# A nanobody against a Sphingomonadaceae WYL domain-containing protein

The starting design was a 113-residue nanobody (VHH) that sat across a helix and neighbouring strands of its target, a WYL domain-containing protein from Sphingomonadaceae. All structures and binding effects described here came from computer prediction, and none was measured in a laboratory.

Target sequence: MLFPMSEPRKILSLQPSTKTPEEREAEALALLTLAIGRKQCVRWTYNEVDMEAAPQAVYLKKESLYCDAVVTHRNGVKSKELKLGSFRLSGLKGIKLSENGSELWPDIQLSDGRYGVIIAAWGQT

Starting nanobody: DVQLQASGGGSVQAGGSLRLSCVASQNVSNFLEVGWYRQVPGSQRERVALIIKDNIKYAGSVEGRFTISRDNAKNSIYLQMNNLKPEDSAVYYCRAVLSSLYWGQGTQVTVSS

Here is the predicted structure of the unmutated complex.
């Protein structure tokens, strides 16, 4: 056993050590915008599932930021059928760039008014 | 990175006004998001106002009283606070998103009855 737990009272601090949903949202906004511009996939955890995804667009809808992305792997398993999904940025945990390149989703309709305000999209930023 | 310096806090009577300023170390037009947050001790920081691209959003409690703006020539973000109320008392932080999330130091706003 490596060690005792006799530590100073710093552990009693009430400041949370975990990121808030708003902090996760801001970090995801930055990384997804970068990934879209570089045509790279990203990795994240969503609902306890580790995903690799090809982001297509980041947009503001009402009060929340979303990303439309194609999940290519779930828990390391390649998707058998690719689909465009919508993900709230505040729910994406542990987001990081993947070394794998992304591809444009051919059926995406960026002019669809349902996207609200587009912040970044394939080929536009 | 990005360094943000907030200023303009102080004490004011209810109904008064204050203008907060946040000076950035680089061109504010490059930011994906800029905003102001506030925090009362023991609570999480709460969003007050933000600009995402060309869209401005306000917390409901400040809409109509506060105005966020950006001045690219001065690399600054502002929060004009009018008709201040005691419940607006807090430490105010500016925040920006570019390559990651960056926070300024807080500036105290105190509104007395």
């Amino acid at each position: 056993m490596l060690f005792p737990m006799s530590e100073p009272r710093k552990i009693l601090s009430l400041q949370p050590s975990t990121k808030t949903p708003e902090e996760r949202e801001a970090e995801a906004l930055a990384l997804l915008t970068l990934a879209i511009g570089r045509k790279q996939c990203v990795r994240w955890t969503y609902n306890e599932v580790d995903m690799e995804a090809a982001p297509q667009a980041v947009y503001l809808k009402k009060e929340s930021l979303y990303c439309d992305a194609v999940v290519t792997h779930r828990n390391g398993v390649k998707s058998k059928e690719l689909k465009l999904g919508s993900f709230r940025l505040s729910g994406l945990k542990g987001i990081k760039l993947s070394e794998n390149g992304s591809e444009l989703w051919p059926d995406i309709q960026l002019s669809d008014g349902r996207y609200g305000v587009i912040i970044a999209a394939w080929g536009q930023t | 990175d990005v360094q943000l310096q907030a200023s303009g806090g102080g004490s004011v009577q209810a109904g008064g006004s204050l203008r907060l300023s946040c000076v950035a170390s680089q061109n504010v037009s490059n930011f994906l998001e800029v905003g102001w947050y506030r925090q009362v001790p023991g609570s999480q920081r709460e969003r007050v106002a933000l600009i995402i691209k060309d869209n401005i959003k306000y917390a409901g409690s400040v809409e109509g009283r506060f105005t966020i703006s950006r001045d690219n020539a001065k690399n600054s973000i502002y929060l004009q606070m009018n008709n201040l109320k005691p419940e607006d008392s807090a430490v105010y932080y500016c925040r920006a998103v570019l390559s990651s999330l960056y926070w300024g130091q807080g500036t105290q706003v105190t509104v007395s009855s």

Numbering runs sequentially along each chain and follows no antibody scheme. On the helix, the binder's Leu32 (CDR1) rested against target Leu29 and Thr33, while its Val97 and Leu101 (CDR3) covered target Glu23, Ala26, Leu29 and Ala30. Framework Arg47 formed a salt bridge with target Glu22. On the strand side, CDR2 residues Ile52, Lys53 and Asn55 met target Leu60 and the stretch from Val117 to Ile119.

Every change was in the binder. Each mutant was built on and compared with the baseline, the best design up to that point.

## The helix and the loops around it

Leu32→Ile, Lys57→Tyr and Val97→Trp were tried together. Leu32 had touched target Leu29 and Thr33, Lys57 had grazed Leu60, and Val97 had covered Ala26, Leu29 and Ala30. Against the target, this mutant was predicted to perform far worse than the baseline. It had no reliable binding position. Tryptophan may have been too bulky for a site so close to the helix, though the other changes could also have been responsible.

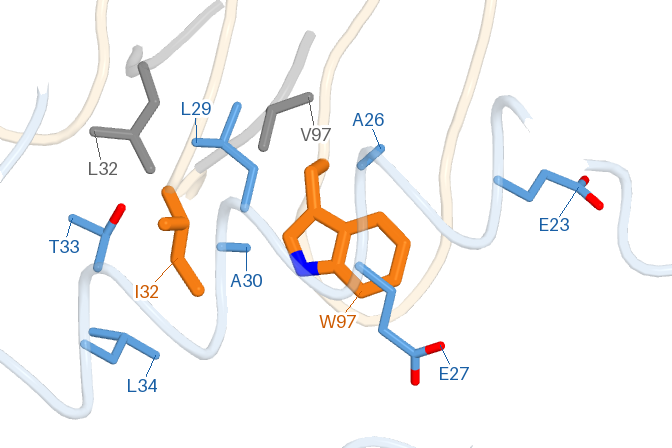
Val97→Trp and Leu32→Ile near target Ala26, Leu29, Ala30 and Thr33, with old side chains gray, new ones orange and target residues blue. Here and below, any dashes link polar atoms that lie close in one sampled model; a bond that most other predictions lack is treated as absent in the text.

Ser100→Arg replaced a CDR3 residue that only brushed target Ala30. The mutant was computed to be about as strong a binder as the baseline and was not kept. Arginine brushed Ala30 too, suggesting that this position lay at the edge of the interface, with room for a long side chain but no partner for its charge.

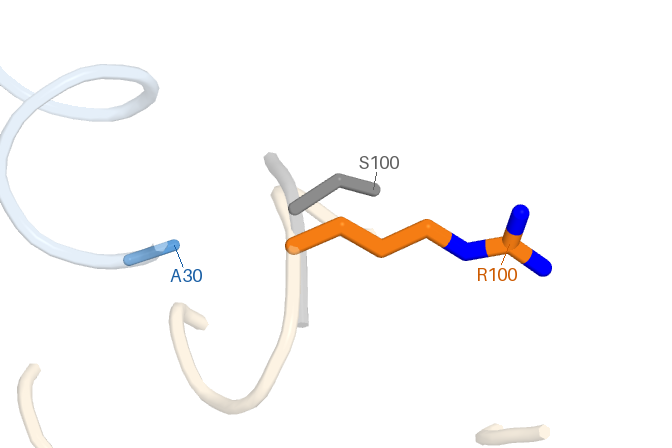
Ser100→Arg beside target Ala30.

Leu32→Ile was next combined with Ile52→Phe and Leu101→Met. Leu32 had met target Leu29 and Thr33, Ile52 had lain against Leu60 and Ile119, and Leu101 against Glu23 and Ala26. Predicted binding after these changes was much weaker, and the complex could not be placed with confidence. All three side chains stayed hydrophobic, so shape may have mattered as much as greasiness.

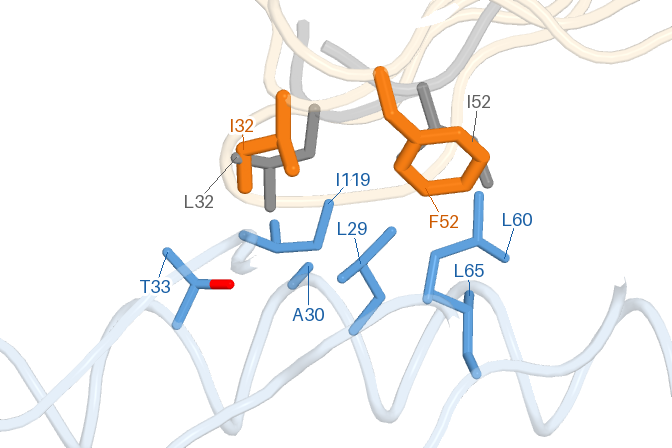
Ile52→Phe and Leu32→Ile with target Leu29, Thr33, Leu60 and Ile119.

Arg95→Lys, Val97→Phe and Leu101→His all fell in CDR3. Arg95 had lightly touched target Glu22 and Ala26, while Val97 and Leu101 had covered the helix between Glu23 and Ala30. Predicted affinity dropped sharply, leaving no trustworthy model of the complex. Two new rings may have crowded the helix, but their effects could not be separated.

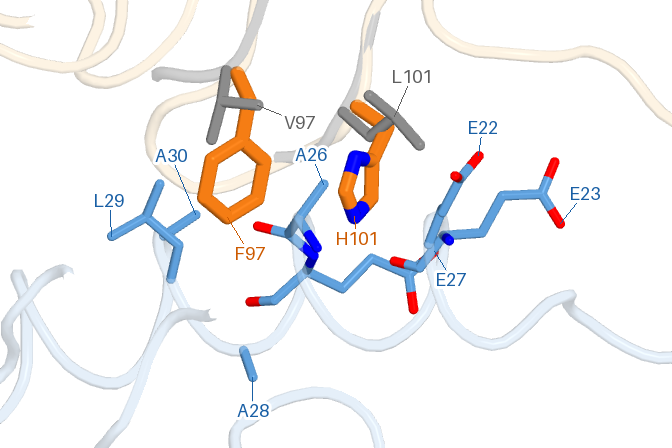
Val97→Phe and Leu101→His overlaid on the baseline pose, near target Glu23, Ala26, Leu29 and Ala30.

Another mutant carried Leu32→Ser, Lys53→Val and Arg95→Lys. Leu32 had contacted target Leu29 and Thr33, and Arg95 had skimmed Glu22 and Ala26. Lys53 had leaned on Ile119 and hydrogen-bonded to the backbone of Ile118. This form was expected to perform far below the baseline, and its placement was uncertain. Serine offers little hydrophobic surface and valine's side chain cannot hydrogen-bond, so both sides of the interface may have suffered.

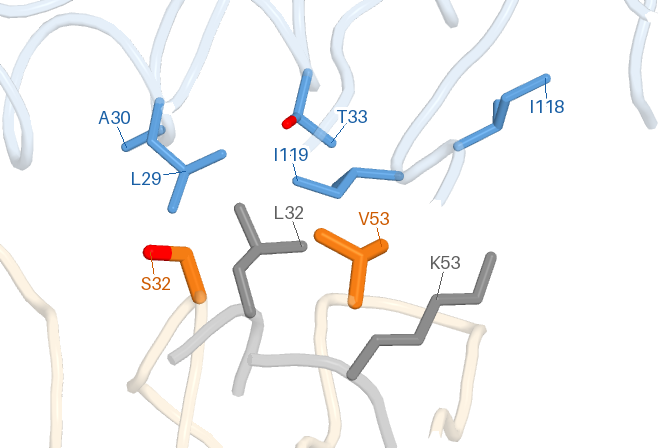
Leu32→Ser and Lys53→Val with target Leu29, Thr33, Ile118 and Ile119.

Leu32→Met, Val97→Met and Leu98→Phe enlarged or lengthened three helix-facing residues. Leu32 and Val97 had shared the patch around target Leu29, and Leu98 had just reached Ala30. The mutant fared far worse than the baseline in the prediction, with no dependable pose. Even flexible methionines may have needed more room than the helix allowed.

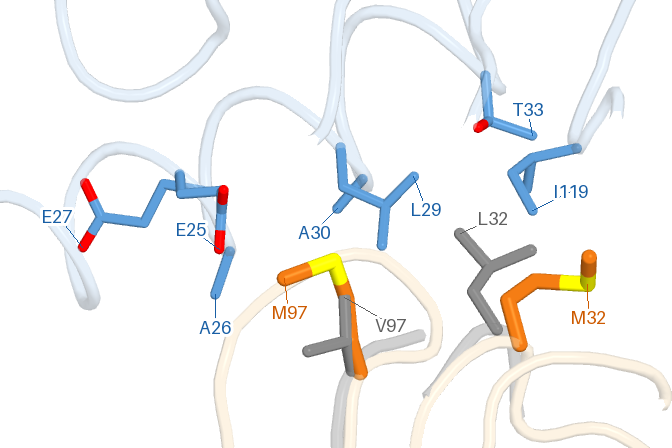
Val97→Met and Leu32→Met overlaid on the baseline pose, near target Ala26, Leu29, Ala30 and Thr33.

## CDR2 and the target's strands

Asn55→His changed a CDR2 residue that had rested on target Val117. The mutant was predicted to be a stronger binder and became the baseline. His55 kept the Val117 contact and also reached Leu60, probably because a flat ring covered these hydrophobic residues better than a small amide. The whole binder shifted as well. Its Tyr37 now lay against target Glu22 and hydrogen-bonded to it, although its Glu33 came close to that same negative charge and its Lys53 lost the bond to Ile118.

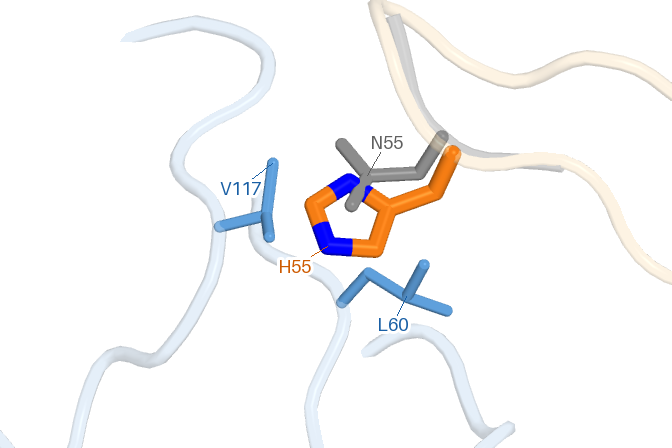
Asn55→His with target Leu60 and Val117.

Lys53→Val, His55→Asp and Leu98→Val followed. Lys53 had by then been lying on target Val117 and Ile119, His55 on Leu60 and Val117, and Leu98 at the fringe of Ala30. Modelled binding was much weaker, and no convincing pose emerged. Aspartate would have put a charge against a hydrophobic patch, a plausible cost, though it was not tested alone.

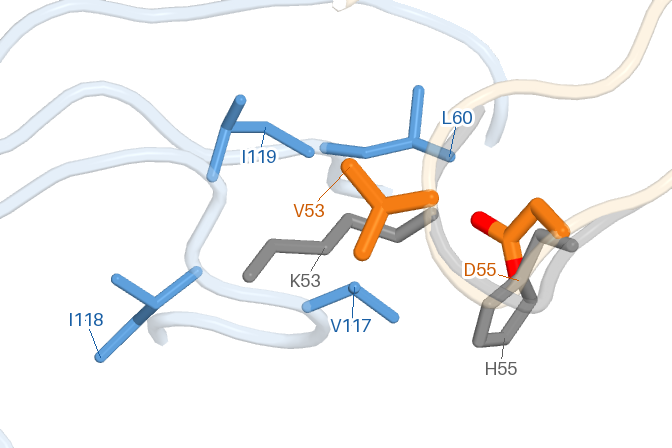
Lys53→Val and His55→Asp overlaid on the baseline pose, near target Leu60, Val117 and Ile119.

## The acidic rim

Leu101→Glu altered a residue that had been sitting against target Ala26 and Glu27. Computed affinity fell steeply, and the binder had no well-defined position. This single change traded a hydrophobic contact for a negative charge near target Glu23 and Glu27, so repulsion and lost packing were both likely causes.

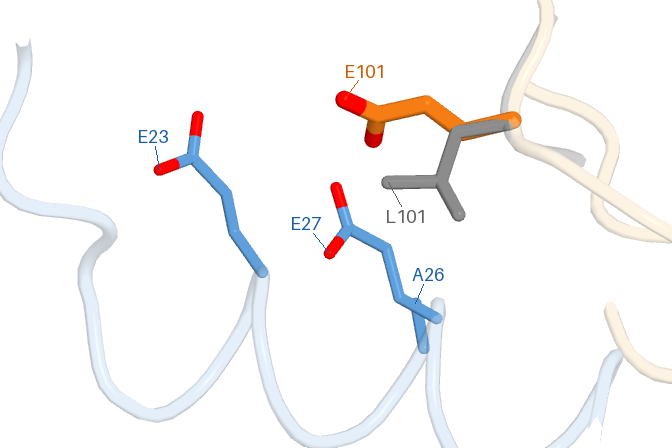
Leu101→Glu overlaid on the baseline pose, beside target Glu23, Ala26 and Glu27.

Val28→Ile, Lys57→Ile and Ser100→Ala came as a set. Val28 had made no consistent contact, Lys57 had formed a salt bridge with target Glu63, and Ser100 had grazed Ala30. This form was predicted to outperform the baseline and replaced it. Ile57 lay against Leu60 and Glu63, while Ile28 stayed clear of the target and Ala100 remained peripheral. The pose moved: binder Lys53 left Val117 and regained its bond to the Ile118 backbone, binder Glu33 drew away from target Glu22, and Arg95 lost a salt bridge to that glutamate. Hydrophobic contact and reduced repulsion may have outweighed the lost ion pairs, but no single change could be credited.

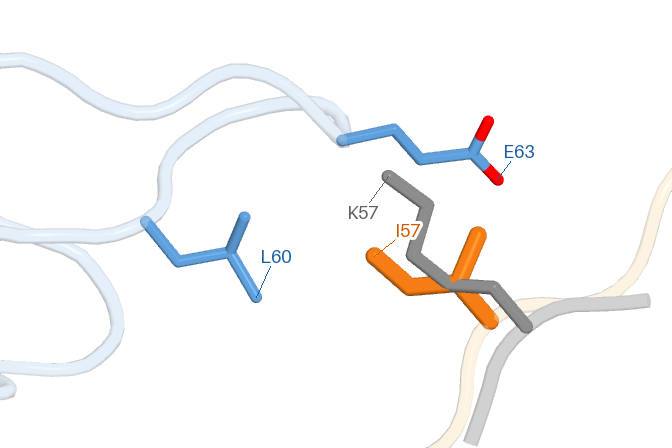
Lys57→Ile with target Leu60 and Glu63.

Ile57→Lys, Arg95→His and Leu98→Arg were then combined. Ile57 had touched target Leu60 and Glu63, Arg95 had skimmed Glu22 and Ala26, and Leu98 had skimmed Ala30. Predicted performance against the target was far worse than the baseline's. Lys57 hydrogen-bonded to the Glu63 backbone but gave up Leu60, and His95 and Arg98 made only glancing contacts. In a shifted pose, the binder picked up contacts at target Thr20, Glu22 and Glu27, but lost those of Lys53 with Ile118, Val97 with Ala26 and Leu101 with Glu23. Gains at the rim apparently did not make up for these losses.

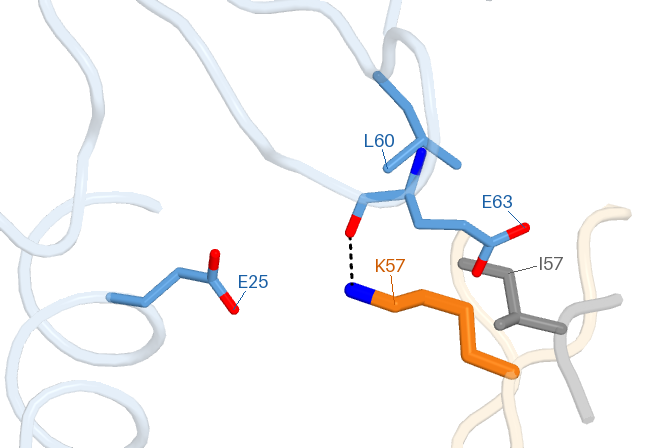
Ile57→Lys with target Glu25, Leu60 and Glu63.

## Between the helix and the strands

Leu50→Phe changed a CDR2 residue with no regular target contact. The mutant was predicted to be a much weaker binder, and it could not be positioned reliably. The contacts did not explain this, though the larger ring may have disturbed neighbouring binder residues.

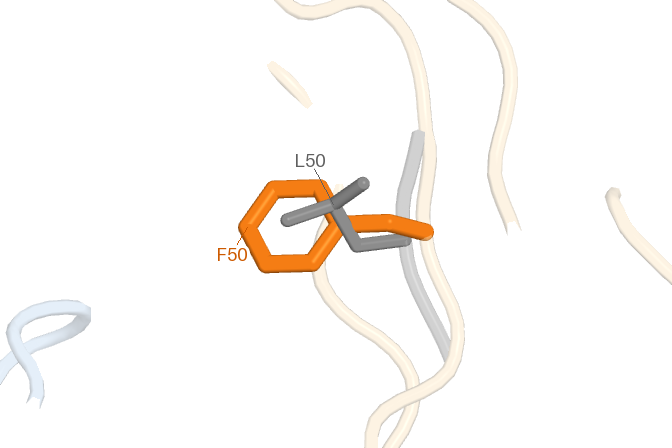
Leu50→Phe overlaid on the baseline pose, with no target residue near enough to draw.

Glu33→Ala, Lys53→Asn and Ala100→Arg were made together. Glu33 had brushed target Leu29, Lys53 had held the Ile118 backbone and touched Ile119, and Ala100 had brushed Ala30. Binding was computed to be far weaker, with no credible pose. Since arginine at 100 had been tolerated in the starting design, shortening residue 33 or 53 seemed the likelier cause.

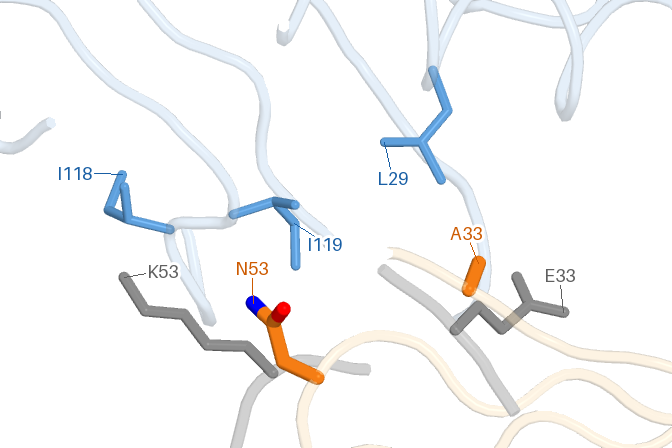
Lys53→Asn and Glu33→Ala with target Leu29, Ile118 and Ile119.

Asn30→Asp, Arg95→Tyr and Ser99→Asn made up another mutant. Asn30 had lacked a stable contact, Arg95 had grazed target Glu22 and Ala26, and Ser99 had grazed Ala30. Predicted affinity rose, and this became the baseline. Tyr95 settled against Ala26, whereas neither Asp30 nor Asn99 held a lasting contact. The binder moved again, taking its Leu32 from target Leu29 and Thr33 to Ala30, bringing its Glu33 onto Ala26 and Leu29, and breaking the Lys53 bond to Ile118. A ring lying over the small alanine was a plausible benefit, but it was not isolated from the other changes.

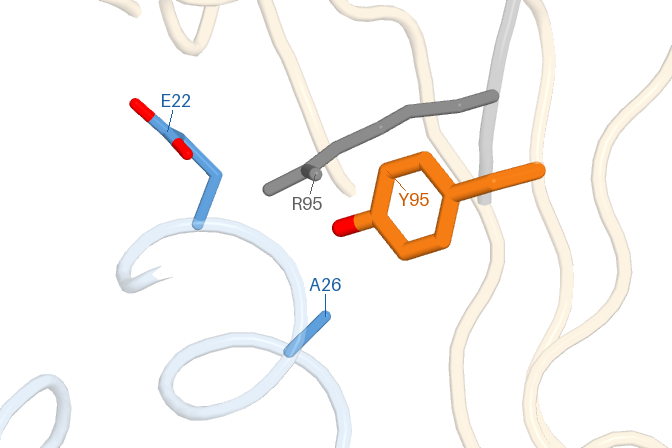
Arg95→Tyr with target Glu22 and Ala26.

Glu33→Met, Ile52→Gln and Val97→Trp all altered central residues. Glu33 had lain on target Ala26 and Leu29 and hydrogen-bonded to the Ala30 backbone. Ile52 had spanned Leu29, Thr33 and Ile119, and Val97 had touched Ala30. This form was predicted to perform much worse than the baseline, and its pose was unresolved. A lost hydrogen bond, a polar group in a hydrophobic site and added bulk could each have contributed.

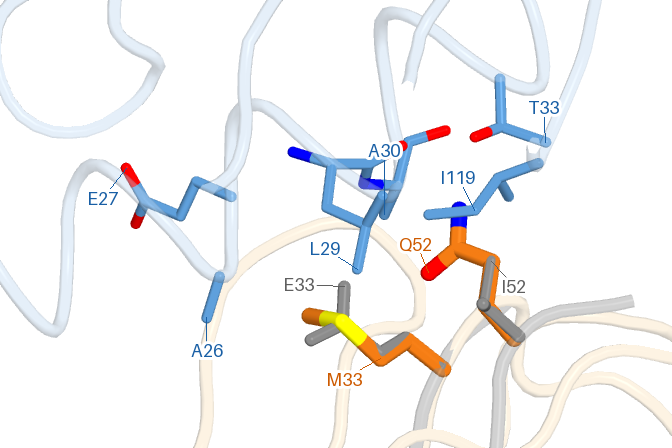
Ile52→Gln and Glu33→Met overlaid on the baseline pose, near target Ala26, Leu29, Thr33 and Ile119.

Ile57→Leu, Tyr58→Ser and Val97→Leu replaced residues that had, respectively, rested on target Ile119, brushed Glu63 and touched Ala30. Against the target, the mutant did far worse than the baseline in the model. Leu57 kept Ile119, Ser58 had no consistent contact, and Leu97 reached Glu27 as well as Ala30. Binder Ile52 lost Ile119, but these modest differences did not clearly account for so large a drop.

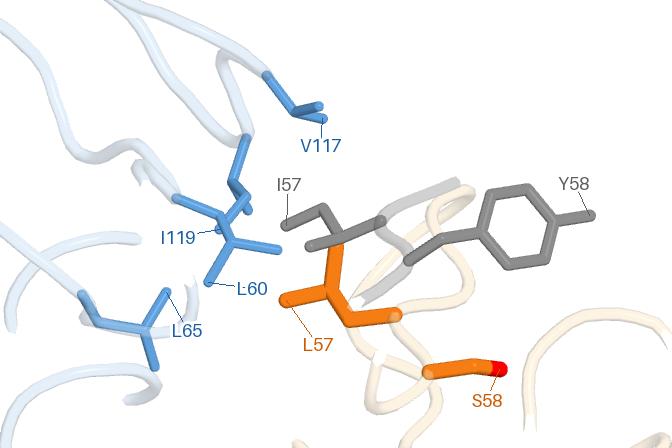
Ile57→Leu and Tyr58→Ser with target Leu60, Leu65, Val117 and Ile119.

## What the target wants from a binder

The best design carried Val28→Ile, Asn30→Asp, Asn55→His, Lys57→Ile, Arg95→Tyr, Ser99→Asn and Ser100→Ala. It was predicted to bind far better than the starting design, and its interface was modelled with confidence.

Final nanobody: DVQLQASGGGSVQAGGSLRLSCVASQNISDFLEVGWYRQVPGSQRERVALIIKDHIIYAGSVEGRFTISRDNAKNSIYLQMNNLKPEDSAVYYCYAVLNALYWGQGTQVTVSS

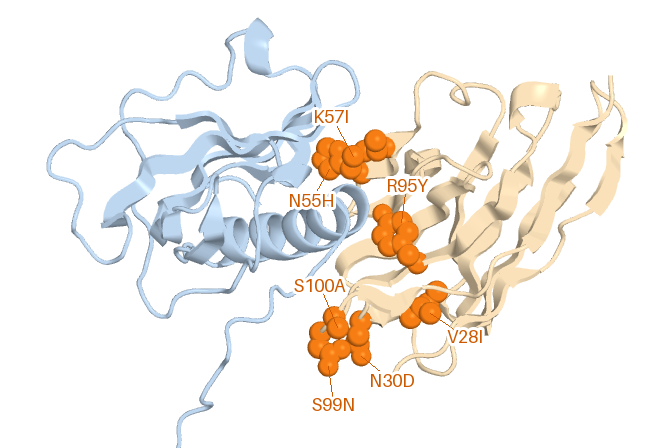
The whole final complex, with the target pale blue, the binder pale orange and side chains that differ from the start shown as orange spheres.

The predictions favored close, mostly hydrophobic cover of the target helix. In the final model, binder Tyr95 lay on Ala26, Leu32 and Val97 on Ala30, Leu50 on Leu29, Lys53 on Thr33, and Leu101 on Glu23 and Glu27. Binder Glu33 added contact with Ala26 and Leu29 and a hydrogen bond to the Ala30 backbone.

On the strand side, they favored uncharged side chains around target Ile119. Binder Ile52 bridged it to the helix, Ile57 rested on it, and His55 both touched it and bonded to its backbone. The acidic rim suited hydrogen-bond donors and a well-placed positive charge from the framework: Tyr37 bonded to target Glu22 and Glu25, Trp103 to Glu23, and Arg47 formed a salt bridge with Glu25. Binder Arg47 and Gly60 also hydrogen-bonded to target Glu63.

The clearest changes to avoid were glutamate at binder position 101 and phenylalanine at 50, each highly unfavorable on its own. Every mutant that enlarged Val97 or replaced Leu32, Ile52 or Lys53 also fared badly, although always alongside other changes. The predictions therefore favored keeping those residues, with a ring at 55 and, less certainly, isoleucine at 57 and tyrosine at 95.